The starting design is a helical minibinder of 66 residues that rests its first two helices against a bacterial SRPBCC family protein.

Target sequence: MHRFATAIALFSAAPVAAEVVETRADGFVTRDTVTVATTSMKTWLALTKPGDWWTDAHTWSGDASNMTLVPQAGGCFCEKVPGEDRKDGFSLDGSVQHMTVIQSYPLKVLRMRGGLGPLQGEPATGVLTITLKGVEGGTRVLWEYNVGGPMRYKIDEISKAVDGVMTQQLRALRDHLGPLDTAEDRETAATENPSPDSLEAEIDSLGQD

Starting binder sequence: SKEEQVRALYAWFYEEAKKLMLKAKEKGPEAYKKAQRILREMHQANFEGDLEKAKKLKKEAEEIMS

The predicted pose of the binder on its target:
Amino acid sequence: MHRFATAIALFSAAPVAAEVVETRADGFVTRDTVTVATTSMKTWLALTKPGDWWTDAHTWSGDASNMTLVPQAGGCFCEKVPGEDRKDGFSLDGSVQHMTVIQSYPLKVLRMRGGLGPLQGEPATGVLTITLKGVEGGTRVLWEYNVGGPMRYKIDEISKAVDGVMTQQLRALRDHLGPLDTAEDRETAATENPSPDSLEAEIDSLGQD
Amino acid sequence: SKEEQVRALYAWFYEEAKKLMLKAKEKGPEAYKKAQRILREMHQANFEGDLEKAKKLKKEAEEIMS
């Protein structure tokens, strides 16, 4: 009899913050969520422009503005690596593929496949699923990175490092768009993005004159 | 092995890189450019399996983060 069933249920019910939610002999899953004080459309558009919010620290070039994302199946989440100066004034740029888009369902789901950072040089890969849901005052963003396959890293060490990095990027997106992770954040967002009905009422009152 | 140690340093750096860049930004543009170089060279040290370079870069990063 496996009394761990109760512990497993508690584990599956417990993730409240960014964490490694599963580990395996050759893989792991990280999950994190934020809520942003803006619409699903603006959130989606920001996701497709990682150069505006991805941290320089987790780039190959050191500069996130070199990143691009083509938000269609087969599209690249890529980074230009600017070439070094050459005496003839010509340089050869390199490039890095972070991930390939495998599903783009605008305003709902962006799913990409790739081994980020240290995982890029390993047979292992991962699937990042980013899900958007409209909530009062903003948009909830869930992202989950499922990594698997052979790798030369210890799972305990690399899973914690990857979880930390995924959290950092999601927090960077949140900070770029405006956080709504607390009641205070929701109150601030509601003030800044008034209801469309209240705007229409104001327009109608002007017409009564 | 040297390769295992380089990979361990690279995983550590991957986790700590945000702190490095934030601290460098607080110290000014020159420190930030140095941190960007450290980041790029740490990728290279990992590609080459160059443990001594990785150790040197870790020390440089820690000096910025201190």

On binder helix 1, Tyr14 lies among the target's His58, Gly117, Pro118, Ala161, Val162 and Val165, while Arg7 and Ala11 meet target Tyr153. Helix 2 follows the target loop from Asp56 to Gly62, hydrogen-bonding to it through binder Tyr32, Gln36 and His43. Every structure and outcome here is computed, and none comes from a binding measurement. Each mutant is made from and compared with the baseline, the best design so far.

## Mutant 1

Q: What does L39V do in helix 2?

A: It is computed to be favorable and joins the baseline. Leu39 rests against target Ala57, whereas the shorter valine only grazes target Asp56, Ala57, Thr59 and Gly62. A smaller side chain may let the helix settle against this loop, though the contacts alone do not explain the gain.

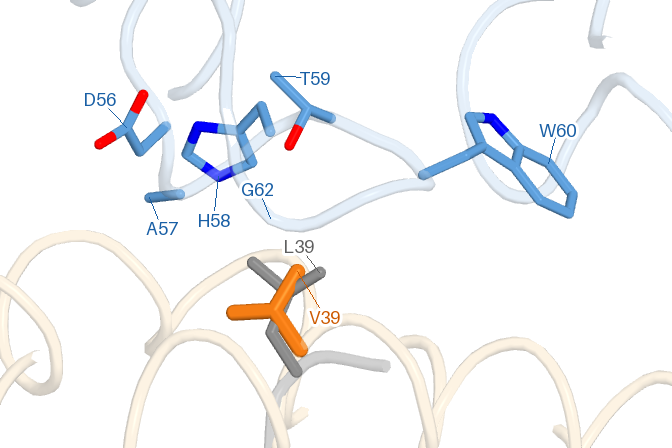
L39V beside target Asp56, Ala57, Thr59 and Gly62, with the old side chain gray, the new one orange and target residues blue. In every panel, a dashed line is a polar contact in that particular model; a bond that most other predictions lack is treated as absent in the text.

## Mutant 2

Q: How does Y14T/H43V, which alters helices 1 and 2, fare?

A: The pair is computed to be strongly unfavorable. In the baseline, Tyr14 covers a largely nonpolar target patch, and His43 hydrogen-bonds to the backbone of target Thr59 while touching Trp60. Both replacements are smaller, and valine's side chain cannot hydrogen-bond. The mutant has no reliable placement, and neither mutation can be singled out.

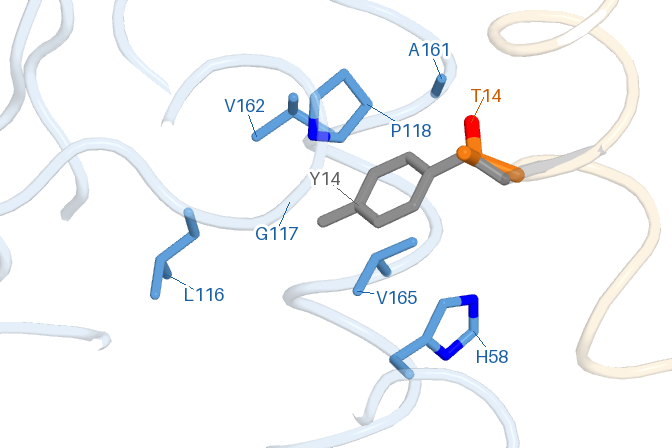
Y14T, with the mutant laid onto the earlier pose, near target His58, Pro118, Ala161 and Val165.

## Mutant 3

Q: What follows from Y32R in helix 2?

A: The computed effect is strongly unfavorable. Tyr32 hydrogen-bonds to target Asp56. Arginine could in principle pair with that acid, but no dependable bound arrangement emerges. The reach and rigidity of tyrosine may matter more here than an opposite charge.

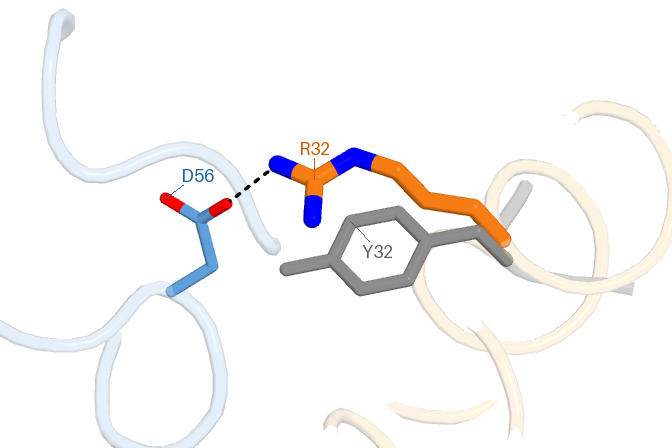
Y32R next to target Asp56.

## Mutant 4

Q: How does the design respond to A17F in helix 1?

A: This mutation is computed to be highly unfavorable. The methyl group of Ala17 sits against target Ala57, and with phenylalanine the binder's position becomes uncertain. A plausible reading is that the ring has too little room beside the loop.

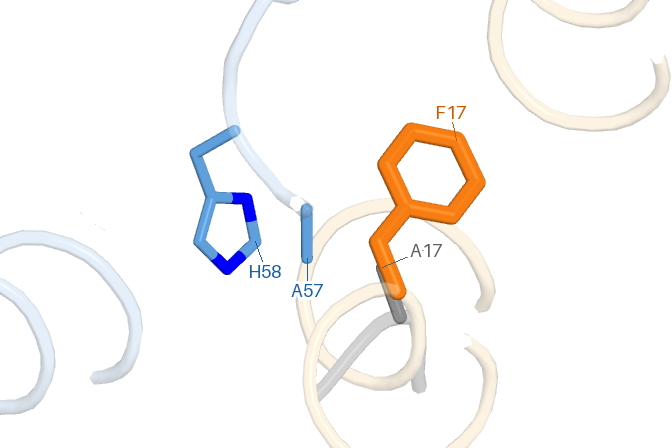
A17F beside target Ala57 and His58.

## Mutant 5

Q: What happens with Y14T/A17M, both in helix 1?

A: Together they are computed to be strongly unfavorable. Threonine removes the ring lying against target Pro118 and its neighbors, while methionine puts a long chain where alanine meets target Ala57. Crowding would agree with A17F, but the complex is too uncertain to show it, and the mutations' effects cannot be separated.

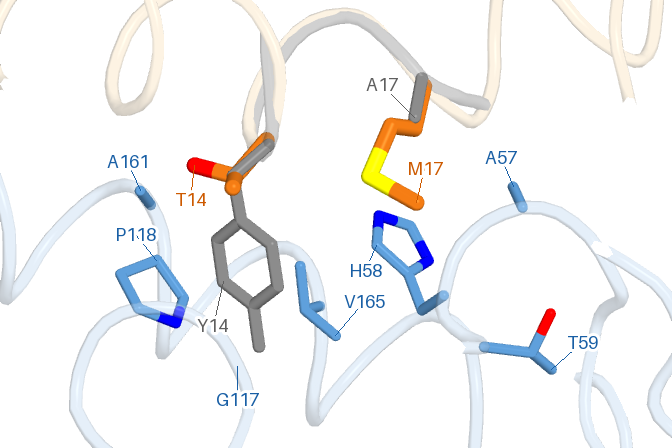
Y14T/A17M, with the mutant laid onto the earlier pose, near target Ala57, His58, Pro118 and Val165.

## Mutant 6

Q: What is the effect of Q36D in helix 2?

A: It is computed to be unfavorable by a wide margin. In the baseline, Gln36 hydrogen-bonds to target Asp56 and the backbone of Gly62. Aspartate keeps no lasting contact, probably because it is shorter and repelled by Asp56. Binder Tyr32 also loses its bond to Asp56, and binder Arg40 leaves target Ser61. New helix 1 contacts with target Thr55 and Gln168 do not compensate.

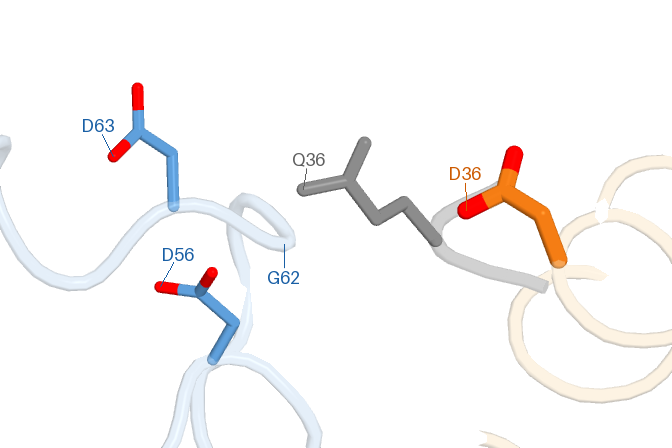
Q36D near target Asp56, Gly62 and Asp63.

## Mutant 7

Q: How does Q36M fare at the same position?

A: Methionine is computed to be unfavorable, though less so than aspartate. It still reaches target Gly62, and helix 1 picks up target Thr55 and Lys160, but glutamine's hydrogen bonds disappear. The two mutants suggest that both length and a polar amide count here.

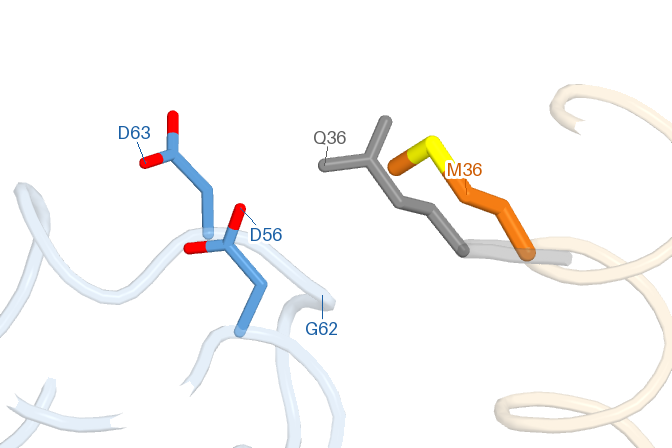
Q36M near target Asp56, Gly62 and Asp63.

## Mutant 8

Q: What does A11L do in helix 1?

A: It is computed to be strongly favorable and is carried forward with L39V. Ala11 touches only target Tyr153, while leucine extends to Glu157 and Ala161 as well. The larger nonpolar side chain probably fills space that alanine leaves empty. Compare binder Ala17: two interface alanines can differ sharply in their room to grow.

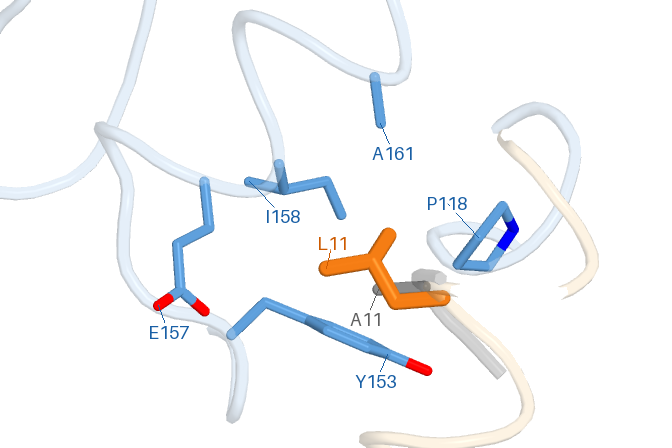
A11L among target Tyr153, Glu157 and Ala161.

## Mutant 9

Q: What comes of R7E/H43F, spanning helices 1 and 2?

A: The combination is computed to be highly unfavorable. Glu7 replaces a like-charge pairing with target Arg152 by a salt bridge, but loses target Tyr153 and approaches the acidic Glu122. Phe43 touches target Thr59 and Trp60 without histidine's hydrogen bond to the backbone. Either mutation could be responsible, and a new salt bridge evidently does not guarantee a better design.

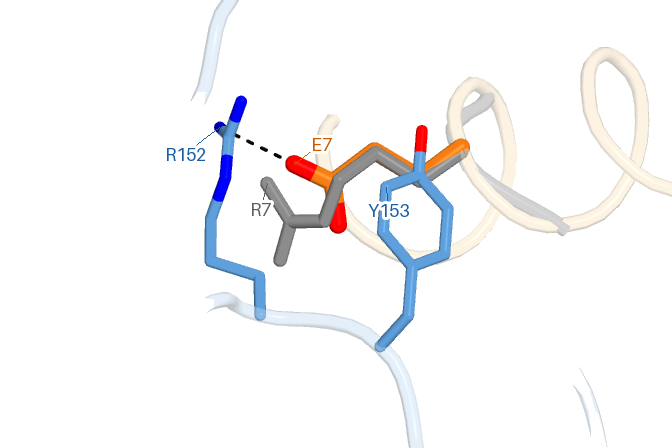
R7E beside target Arg152 and Tyr153.

## Mutant 10

Q: How does L11E/Y32L compare with the baseline?

A: Its computed effect is strongly unfavorable. Glu11 gives up target Tyr153 and Ala161 and places a negative charge beside target Glu157. Leu32 lacks the hydroxyl that bonds to target Asp56 and finds no stable partner. Charge repulsion, lost packing and the missing bond may all contribute.

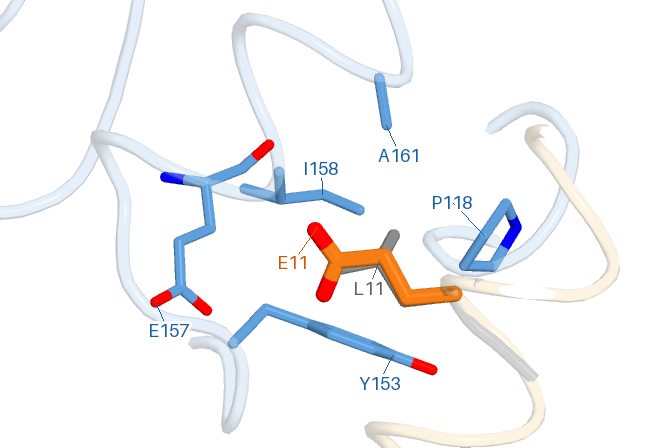
L11E among target Tyr153, Glu157 and Ala161.

## Mutant 11

Q: What happens with V39L/H43Y, a turn apart in helix 2?

A: This pair is computed to be strongly unfavorable. Leu39 reaches target Ala57 as well as Gly62, and Tyr43 stays against target Trp60 but loses the bond to Thr59. Elsewhere, binder Arg40 gains a bond to target Ser61, while binder Leu11 leaves target Ala161. Because V39L undoes a favorable mutation, the loss cannot be assigned to tyrosine alone.

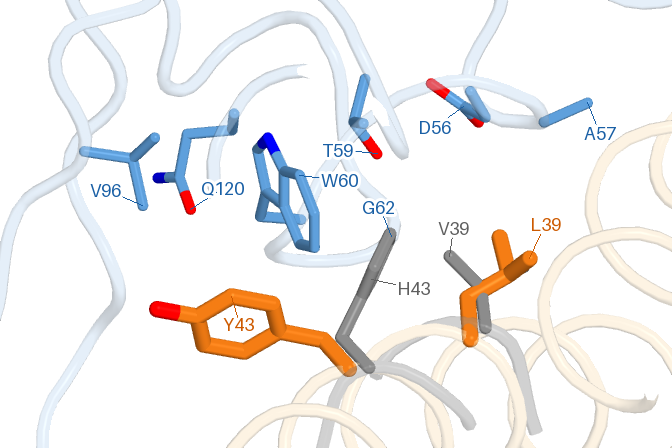
V39L/H43Y near target Ala57, Thr59, Trp60 and Gly62.

## Mutant 12

Q: What is the effect of E15I/M21F in helix 1?

A: The pair is computed to be favorable, and both mutations enter the baseline. Ile15 keeps glutamate's contact with target Ala161 and adds Asn193 and Pro194. Phe21 keeps methionine's contact with target Ala57 and adds Asp56. The binder's N-terminal end also meets target Leu206, although Leu11 loses target Glu157 and Ala161, and Tyr14 loses target Gly117. Broader coverage may explain the gain, but neither mutation is tested alone.

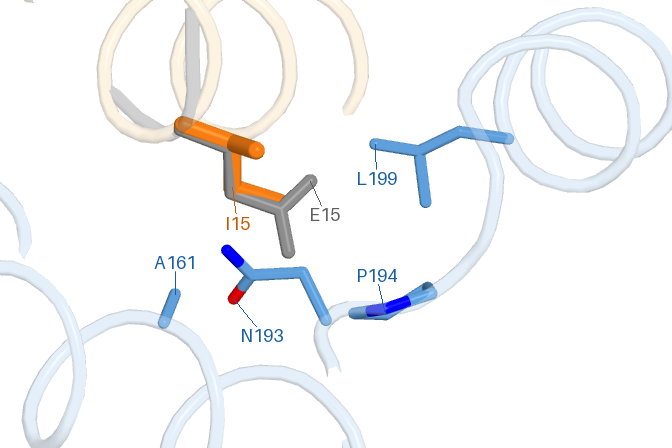
E15I, with the old binder laid onto the new pose, near target Ala161, Asn193 and Pro194.

## Mutant 13

Q: How does K18D, a charge reversal in helix 1, fare?

A: It is computed to be about neutral, so the baseline keeps lysine. Lys18 lies against target Gln168. Aspartate retains that contact and adds a hydrogen bond to target His58. The cost of drawing a carboxylate out of water may offset the new bond.

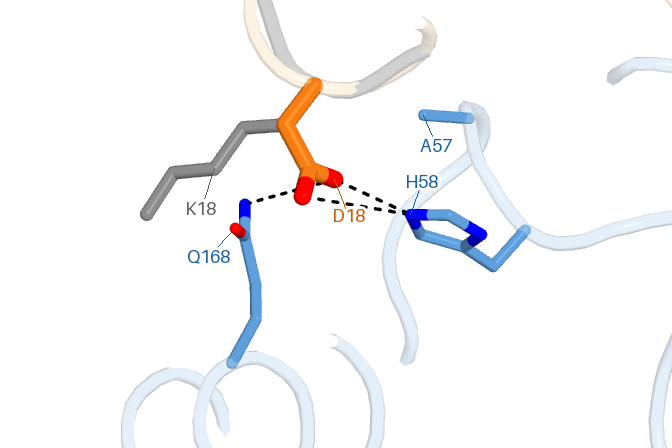
K18D near target Ala57, His58 and Gln168.

## Mutant 14

Q: What does Y14I do in helix 1?

A: The computed result is essentially unchanged, and tyrosine stays. Of tyrosine's target partners, isoleucine keeps only Pro118. Meanwhile binder Leu11 trades target Tyr153 for Glu157 and Ala161, and binder Trp12 reaches target Pro196, which may compensate. Even a residue with extensive contacts can be replaceable.

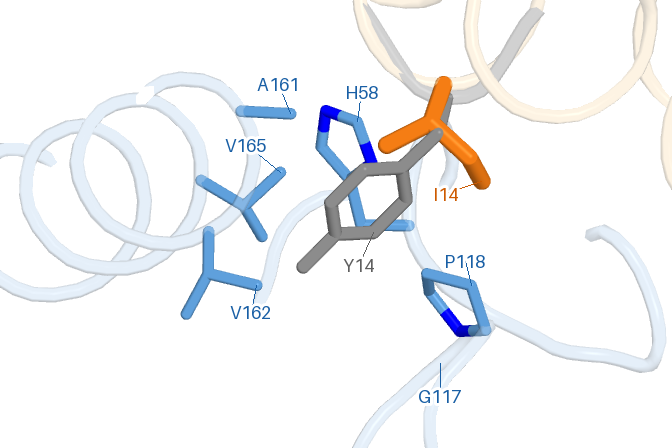
Y14I among target His58, Pro118, Ala161, Val162 and Val165.

## Mutant 15

Q: What follows from E16I in helix 1?

A: The mutation is computed to be roughly neutral and is not retained. Glu16 only brushes target Pro196, and isoleucine makes no persistent contact. A nonpolar side chain presumably offers little where it has no surface to cover.

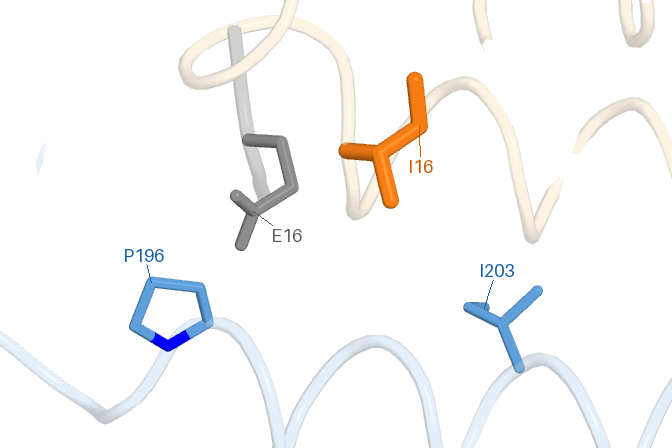
E16I near target Pro196 and Ile203.

## Mutant 16

Q: How does the design respond to R40E in helix 2?

A: This reversal is computed to be unfavorable. Arg40 lies along target Ser61 and hydrogen-bonds to its backbone, whereas glutamate merely skims target Trp60, Ser61 and Val81. Glutamate is shorter and cannot donate a hydrogen bond to a backbone carbonyl, which likely accounts for the loss.

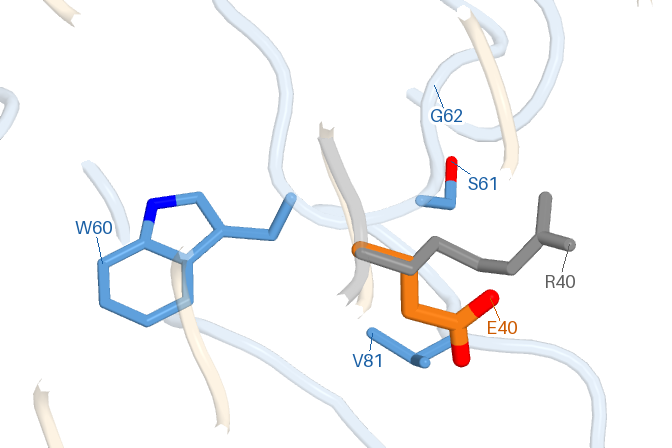
R40E near target Trp60, Ser61 and Val81.

## Mutant 17

Q: What comes of E4R/Q5M at the start of helix 1?

A: The pair is computed to make little difference, and the baseline stands. Position 4 still touches target Leu206, and position 5 still touches Leu206 and Gly207. Hydrogen bonds from binder Gln5 and Ser1 to the backbones of target Ile203 and Leu206, respectively, are lost. Packing may matter more than those bonds at this end.

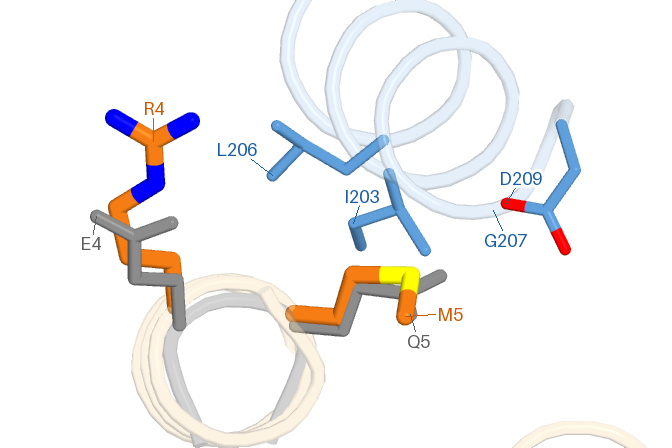
E4R/Q5M near target Ile203, Leu206 and Gly207.

## The resulting design

The best design overall is mutant 12, which carries A11L/E15I/M21F/L39V and is computed to be strongly favorable relative to the start.

Final binder sequence: SKEEQVRALYLWFYIEAKKLFLKAKEKGPEAYKKAQRIVREMHQANFEGDLEKAKKLKKEAEEIMS

Its interface is predicted with confidence and extends to the target's C-terminal region. There, binder Ala8 and Leu9 meet target Ile203, binder Trp12 meets target Leu199, and Lys58 of binder helix 3 forms a salt bridge with target Glu200.

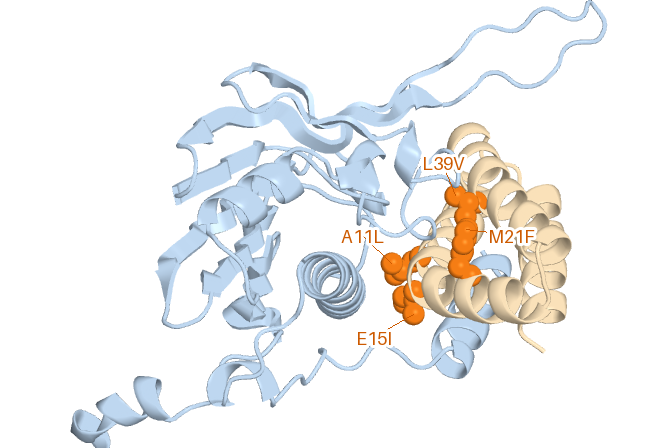
The whole final complex, with the target pale blue, the binder pale orange and side chains that differ from the start as orange spheres.

## What this target wants

Along binder helix 1, the predictions favor nonpolar side chains sized to the available space. Leucine at position 11, facing target Tyr153, is the clearest single gain, and Ile15 and Phe21 help as a pair. Position 17 appears to need a small residue. Position 14 accepts tyrosine or isoleucine, while threonine appears only in unfavorable pairs. Positions 4, 5, 16 and 18 tolerate the mutations tried.

Along helix 2, the predictions favor a compact valine at position 39 and hydrogen-bond donors matched to the target loop: binder Tyr32 for target Asp56, and binder Gln36 and Arg40 for the target backbone at Gly62 and Ser61. Binder His43, bonded to target Thr59, is probably worth keeping too, although its replacements all come with a second mutation.

The predictions argue against bulk at binder position 17, acids at positions 36 and 40 and probably 11, and giving up the hydrogen bonds from helix 2 to the target loop.